# Mutations in a nanobody directed at a Mucilaginibacter monooxygenase

The nanobody covered a mostly helical surface on an antibiotic biosynthesis monooxygenase from Mucilaginibacter, where nonpolar side chains lay among charged and polar ones. All structures and binding outcomes below were predicted by a computer model, not measured.

Target sequence: MKHSIIQYTVKEGRANENEGLIRDMFAQLQVEKPTGIEYVVYKTGDSSFMHMIAFDSDDANNQFTEMPAFNAFRAALKERIETPPERTDVSQVGNYKRGE

Starting binder, a 126-residue VHH: QVQLQESGGGLVAAGGSLRLSCAASGNTFGIALMGWYRQAPGKERELVASILSTGYTKYADSVKGRFTISRDNAKNTVYLAMASLKPEDTAVYYCAAVQVLLPRSPYEPETITEYWGQGTQVTVSS

Structure prediction before any mutation:
């Protein structure tokens, strides 16, 4: 899988809006259930976010990026953020989920 | 918890119209996606239409151009306007909502919960 970390801070007063767009992405993923995607988002401060995304193929990547909720999130992202998002490509060293 | 209350189903002649409504109540914060699914006898439940909190819509190919989904975020209510109804549209129609509560820290799990209405019968006579 190709793993990426994306980090950014949104402008003051824009955190709730950004969270709503993220909620739409997770809701769409929940109902469409595409395969080959691992995705989690943390709020790392009052207005700071970290997205962790992984794809097992170009097809999985395309399914995610063609998702209307993702396009809505991305469409005005530049206007919501203080500075450009920082993207880091990473290698997964380990993963553990008990009870799932 | 979220409760979903559907209304507007019934019997209609082919070519007719119906409008379904579904109101969400309870702890409605974080309802992101609302939609309608249907299940005909002997078939699996299928998506009819869904709508995001931003107003973006998705339709099954079989209903495009005939059905319109809309929502009123202030009332937590979703609507399905059905026109040019066909006998093939006969099914139990279920309202659905997806609530998403994002984690605030590494110690909080995300919570994604699907809520379903009881279903309302739509019967289209030929």
């Amino acid at each position: 899988m190709k793993h990426s970390i994306i980090q950014y801070t949104v402008k003051e007063g824009r955190a709730n809006e950004n969270e709503g767009l993220i909620r739409d992405m997770f809701a769409q993923l929940q109902v469409e259930k595409p395969t080959g995607i691992e995705y989690v988002v943390y709020k790392t401060g009052d207005s700071s976010f970290m997205h962790m995304i992984a794809f097992d193929s170009d097809d999985a990547n395309n399914q995610f990026t063609e998702m209307p909720a993702f396009n809505a999130f991305r469409a005005a992202l530049k206007e919501r953020i203080e500075t450009p998002p920082e993207r880091t490509d990473v290698s997964q060293v380990g993963n553990y989920k008990r009870g799932e | 918890q979220v409760q979903l209350q559907e209304s507007g189903g019934g019997l209609v002649a082919a070519g007719g119209s119906l409008r379904l409504s579904c109101a969400a109540s309870g702890n409605t914060f974080g309802i992101a996606l609302m939609g309608w699914y249907r299940q005909a006898p002997g078939k699996e439940r299928e998506l009819v239409a869904s709508i995001l909190s931003t107003g973006y819509t998705k339709y099954a190919d079989s209903v495009k151009g005939r059905f319109t989904i809309s929502r009123d975020n202030a009332k937590n209510t979703v609507y399905l306007a059905m026109a040019s109804l066909k006998p093939e549209d006969t099914a139990v129609y279920y309202c659905a909502a997806v609530q998403v509560l994002l984690p605030r820290s590494p110690y909080e799990p995300e919570t994604i919960t699907e809520y379903w209405g009881q279903g309302t019968q739509v019967t289209v006579s030929s």

Residues are numbered sequentially along each chain, not by an antibody scheme. The covered surface ran from target E19 to the loop residue K33 and took in a second helical stretch from P68 to A75. Each variant was made from, and compared with, the best design so far, called the template. All mutations were in the binder.

## T54->A

For T54->A, the model expected binding to hold, and the template was unchanged. In CDR2, T54 had only grazed target L21 and D24, whereas A54 made a backbone hydrogen bond to D24. Binder Y56 shifted from target P68 to A72, and binder L102 lost target E19, so gains and losses may have cancelled.

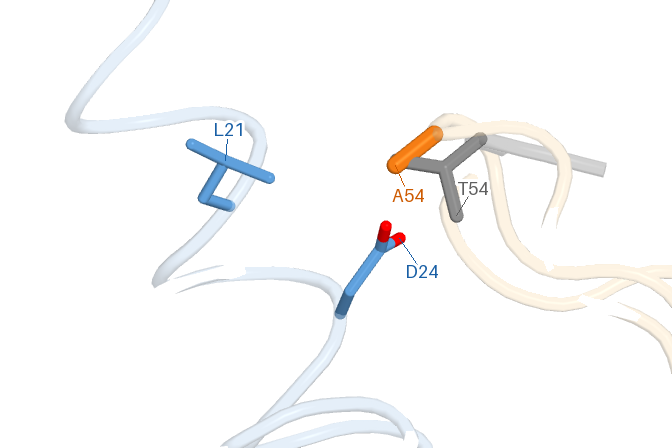
T54->A beside target L21 and D24, with the old side chain gray, the new one orange and target residues blue. In every panel, a dashed line is a polar contact in that particular model; the description keeps to bonds found in a majority of the models.

## F29->D

The F29->D variant was predicted to be a far weaker binder than the template and was discarded. The CDR1 phenylalanine had rested against target R23; with aspartate, the model could not place the binder reliably. Although aspartate might seem a natural partner for arginine, this spot probably favored a broad ring lying along the arginine side chain.

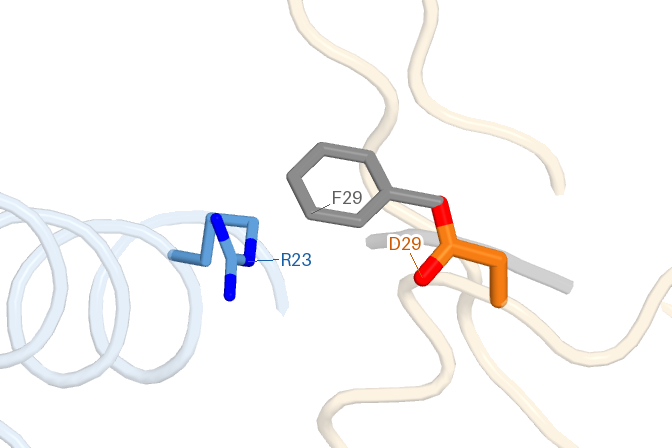
F29->D beside target R23.

## T54->N

The modelled interaction of the T54->N variant lost strength against the template, which was retained. Like alanine, asparagine replaced the glancing threonine contacts with a backbone hydrogen bond to target D24. Here, however, binder S53 lost its own backbone bond to D24 and binder L52 lost target A69. The larger side chain may have unsettled its CDR2 neighbors.

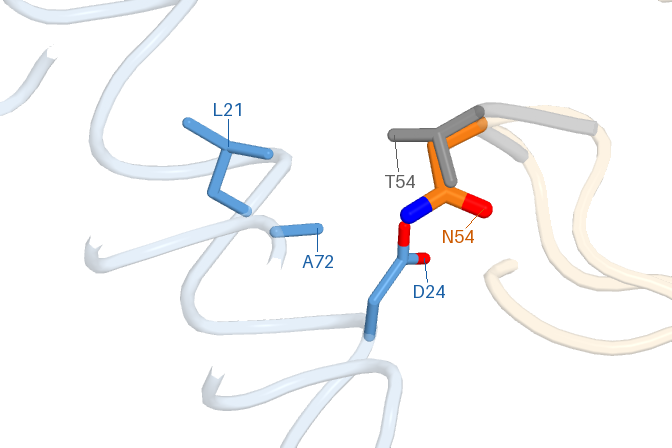
T54->N with target L21, D24 and A72.

## L33->I

L33->I sharply weakened predicted binding and was dropped. L33, in CDR1, had packed against target A27 and V31, and the isoleucine variant yielded no dependable binding pose. Isoleucine is similarly hydrophobic but branches closer to the backbone, which suggested that this small nonpolar patch was sensitive to shape.

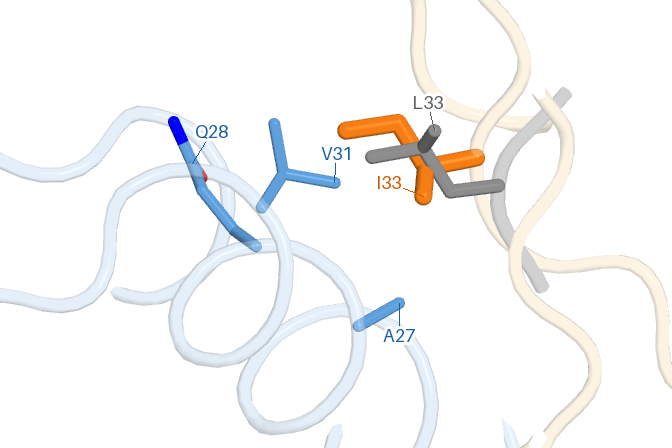
L33->I with target A27, Q28 and V31.

## A32->P

Following A32->P, the computed complex was much less stable, and alanine was kept. This CDR1 residue had sat against target R23, but with proline the model did not settle on a bound arrangement. Proline restricts the backbone and removes its amide hydrogen, either of which could have distorted the loop.

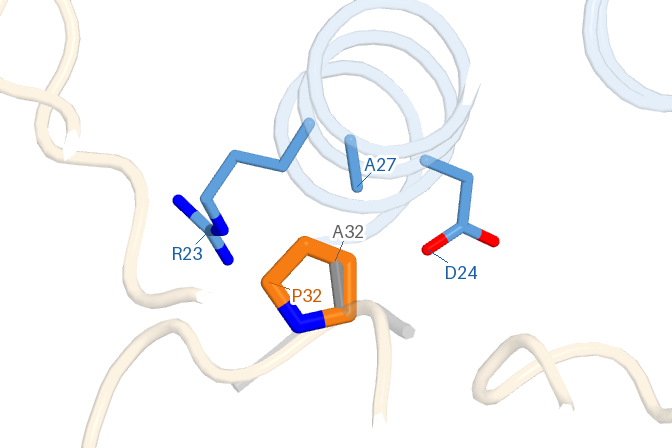
A32->P with target R23, D24 and A27.

## K58->R

The K58->R variant's affinity was estimated to be far lower than that of the template, so lysine stayed. K58, in CDR2, had formed a salt bridge with target E32, while the arginine variant could not be positioned with confidence. Positive charge alone was apparently insufficient, perhaps because the bulkier guanidinium group fitted poorly.

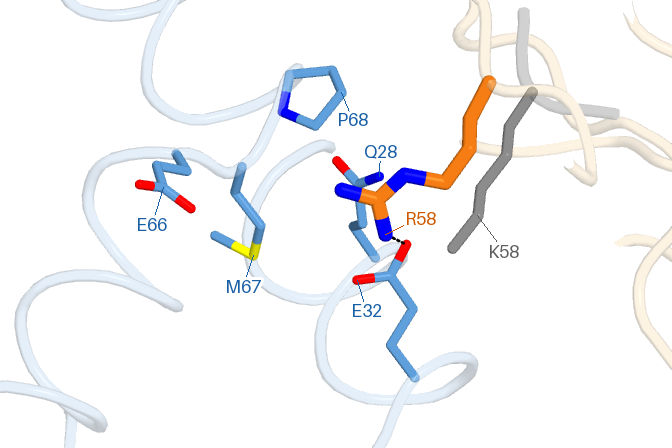
K58->R with target Q28, E32, E66, M67 and P68.

## L102->F

For L102->F, the model expected binding to rise, and this variant became the template. In CDR3, leucine had contacted target E19, I22, R23 and F26. Phenylalanine kept E19, I22 and R23 but not F26, which binder I112 also lost. Meanwhile, binder L52 gained target P68, and binder T54 and Y56 gained target A72. The flat ring may have suited I22 and the aliphatic parts of E19 and R23, although the closer seating of CDR2 could also have contributed.

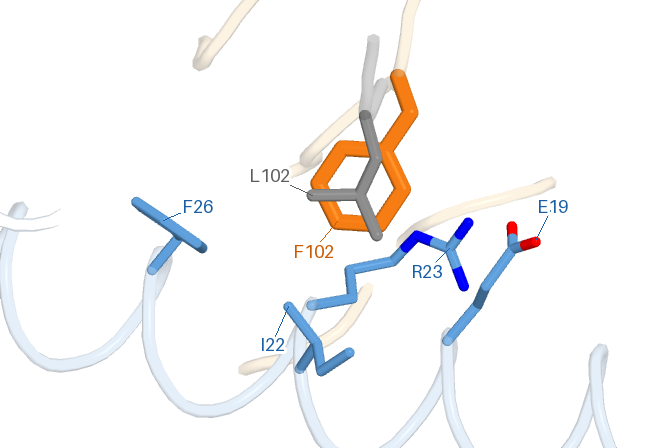
L102->F with target E19, I22, R23 and F26.

## P109->K

The P109->K variant was predicted to be a stronger binder than the template and replaced it, carrying F102 forward. Neither proline nor lysine at this CDR3 position touched the target consistently, so the contacts did not explain the gain. A more flexible loop or the added positive charge might have been responsible.

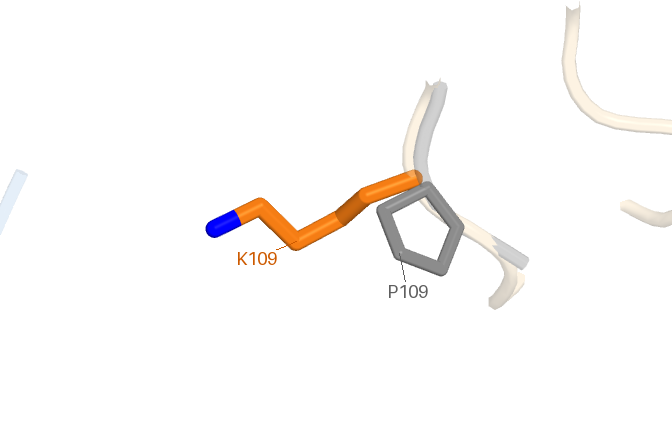
P109->K, with no target residue close enough to be drawn.

## G30->Y

The modelled interaction of the G30->Y variant was weaker than that of the template, and glycine was kept. G30, in CDR1, had scarcely reached target R23; tyrosine packed against it, but binder F29 no longer did. Binder L33 exchanged target V31 for Q28, binder K58 gained packing against target E32, and binder S53 lost its backbone hydrogen bond to target D24. One ring seemed to have displaced another at a cost to nearby contacts.

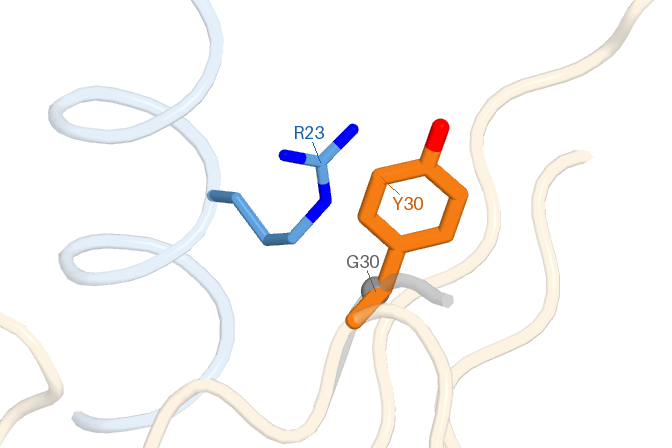
G30->Y beside target R23.

## Y56->F

Y56->F had little effect on predicted binding and was not adopted. The CDR2 tyrosine had lain against target P68 and A72, while phenylalanine lay against N71 and A72. The hydroxyl therefore appeared dispensable, and the ring seemed able to shift along this helix without penalty.

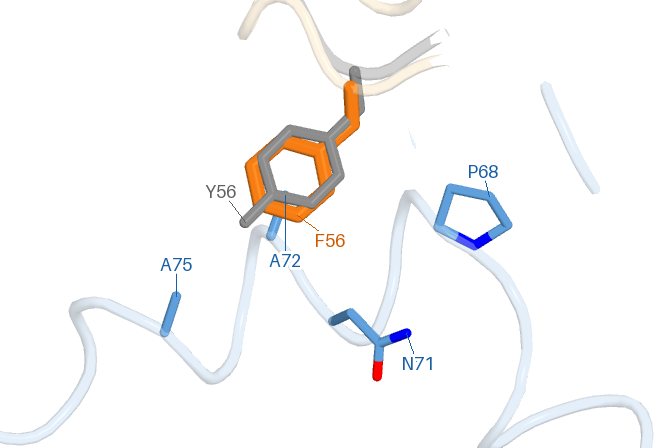
Y56->F with target P68, N71, A72 and A75.

## E110->M

Following E110->M, the computed complex was much more stable, and the variant, which also held F102 and K109, became the template. The CDR3 glutamate had made no lasting contact with the target, whereas methionine packed against target F26. A flexible, nonpolar side chain is well suited to an aromatic ring, and covering F26 plausibly drove the gain. Removal of the negative charge may also have helped.

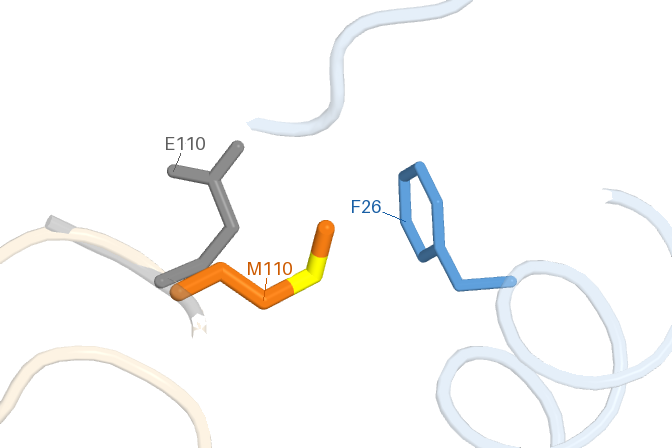
E110->M beside target F26.

## V100->Q

The V100->Q variant's affinity was estimated to be far below that of the template, and valine was retained. V100, in CDR3, had packed against target R23, F26 and A27 while its backbone hydrogen-bonded to R23. No credible pose emerged with glutamine, whose longer, polar side chain probably fitted badly in this largely nonpolar space.

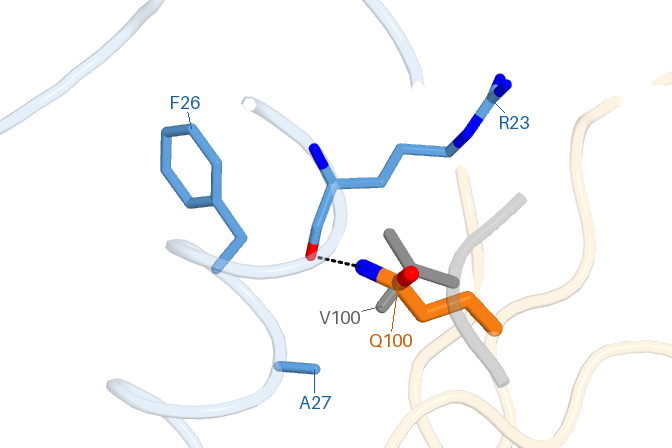
V100->Q with target R23, F26 and A27.

## A32->P on the updated template

For A32->P, the model again expected binding to fall steeply, and the template stood. This time a pose was obtained, in which proline kept alanine's contacts with target R23 and D24 and added A27. However, binder S53 lost its backbone hydrogen bond to D24, and binder Y56 lost target N71. The extra packing did not compensate, consistent with proline disturbing how the loops sat on the target.

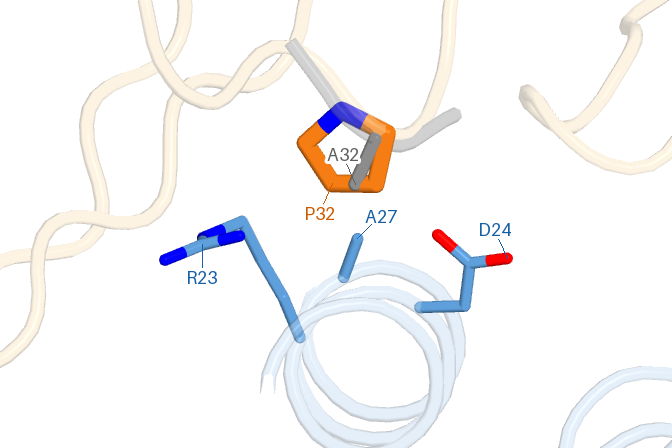
A32->P on the updated template, with target R23, D24 and A27.

## E114->Y

The E114->Y variant was predicted to be a weaker binder than the template and was set aside. The CDR3 glutamate had packed against target Q30 and hydrogen-bonded to it. Tyrosine packed against both Q30 and V31 and bonded to their backbone, but binder L33 lost target A27 and binder Y56 lost target N71. The larger residue may have won its local contacts by shifting the rest of the binder.

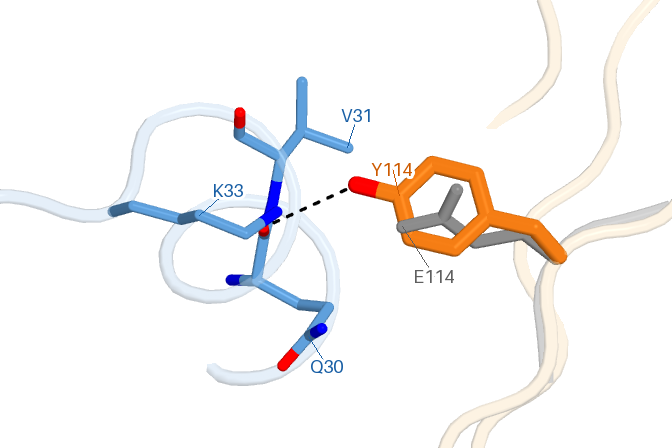
E114->Y with target Q30, V31 and K33.

## V100->Y

The modelled interaction of the V100->Y variant lost much of the template's strength, so valine again remained. In place of valine's fit against target R23, F26 and A27, tyrosine gave no trustworthy pose. Together with the glutamine result, this suggested a confined site with little room for a longer side chain, whether amide or aromatic.

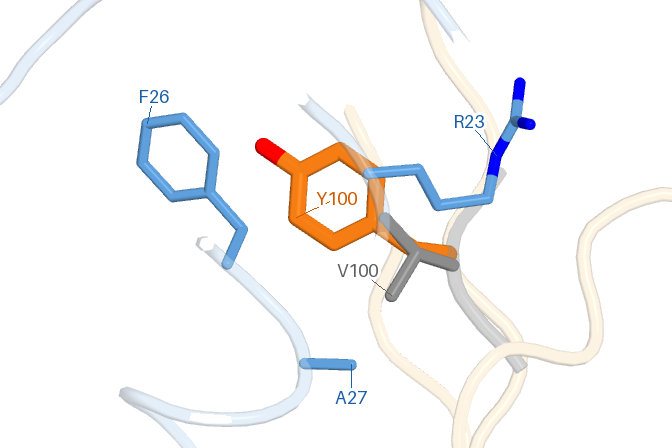
V100->Y with target R23, F26 and A27.

## G30->Y on the updated template

G30->Y left predicted binding about the same this time and was not carried forward. Tyrosine again turned glycine's slight contact with target R23 into packing at the expense of binder F29, while binder L33 gained target Q28 and binder K58 packed against target E32. Unlike before, L33 kept target V31 and binder S53 kept its backbone bond to target D24, which may explain why the mutation was now tolerated.

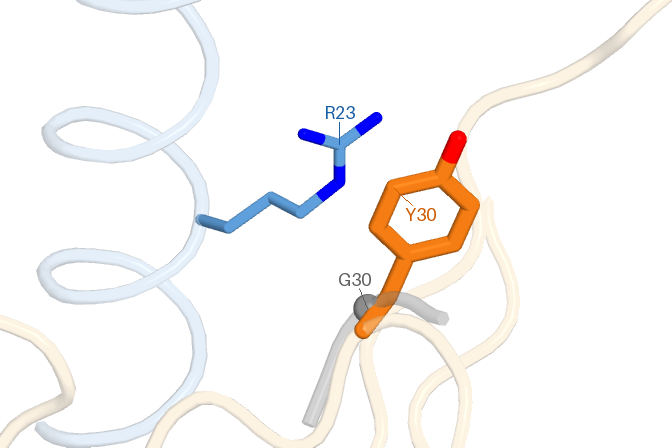
G30->Y on the updated template, beside target R23.

## Y56->D

Following Y56->D, the computed complex was about equally stable, and the template was kept. Tyrosine had covered target P68, N71 and A72, whereas the short aspartate only brushed P68 and A72. Binder L33 gained target Q28 and binder V98 gained target Q30. Either these contacts offset the loss or the ring had contributed little.

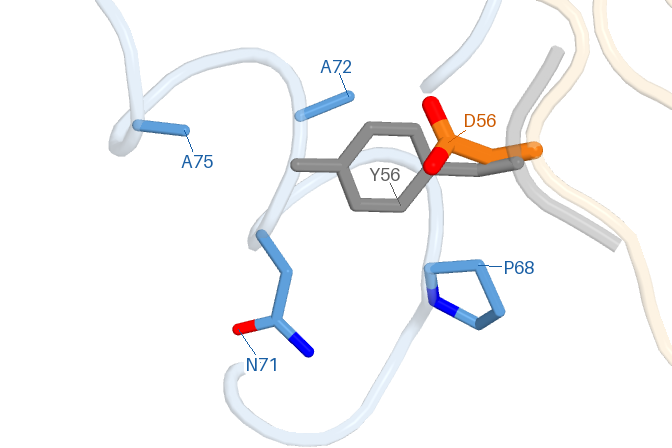
Y56->D with target P68, N71, A72 and A75.

## Final design

The best design overall was L102->F/P109->K/E110->M. Its interface was modelled with confidence, and its predicted binding was far stronger than that of the starting nanobody.

Final sequence: QVQLQESGGGLVAAGGSLRLSCAASGNTFGIALMGWYRQAPGKERELVASILSTGYTKYADSVKGRFTISRDNAKNTVYLAMASLKPEDTAVYYCAAVQVLFPRSPYEKMTITEYWGQGTQVTVSS

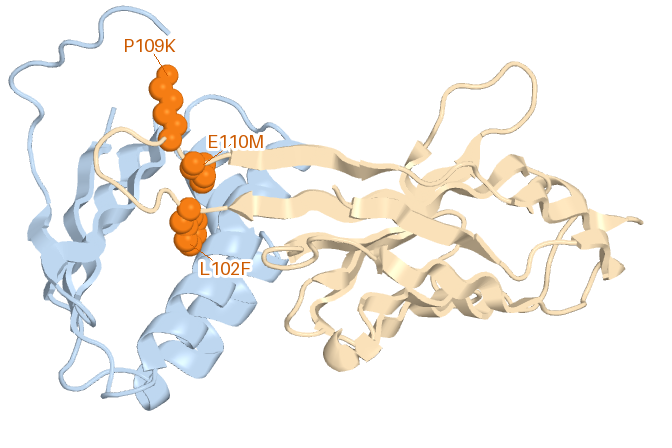
The whole final complex, with the target pale blue, the binder pale orange and side chains that differ from the start as orange spheres.

## What the predictions favored at this site

The predictions favored close, mostly nonpolar coverage of the target helix bearing R23, F26 and A27. In CDR3, this meant a compact valine at binder position 100, phenylalanine at 102 against target E19, I22 and R23, and methionine at 110 against target F26. Lysine was preferred to proline at binder position 109 despite making no steady contact. In CDR1, the model favored the ring of F29 on target R23, a small alanine at 32, and leucine at 33 on target A27 and V31.

The favored polar contacts joined binder S53 to target D24, binder K58 to target E32, and binder E114 to target Q30. S53 itself was never mutated, but each posed variant that lost its backbone bond to D24 was predicted to bind more weakly. Binder position 56 was permissive, and position 54 accepted alanine, though not asparagine.

The predictions argued against longer side chains at binder position 100, aspartate at 29, proline at 32 and tyrosine at 114, and even against the conservative mutations L33->I and K58->R. Tyrosine at binder position 30 was neutral at best. Added bulk was favored at positions where it seemed to improve coverage of the target helix, but not where it displaced the D24 backbone bond or the packing on target A27.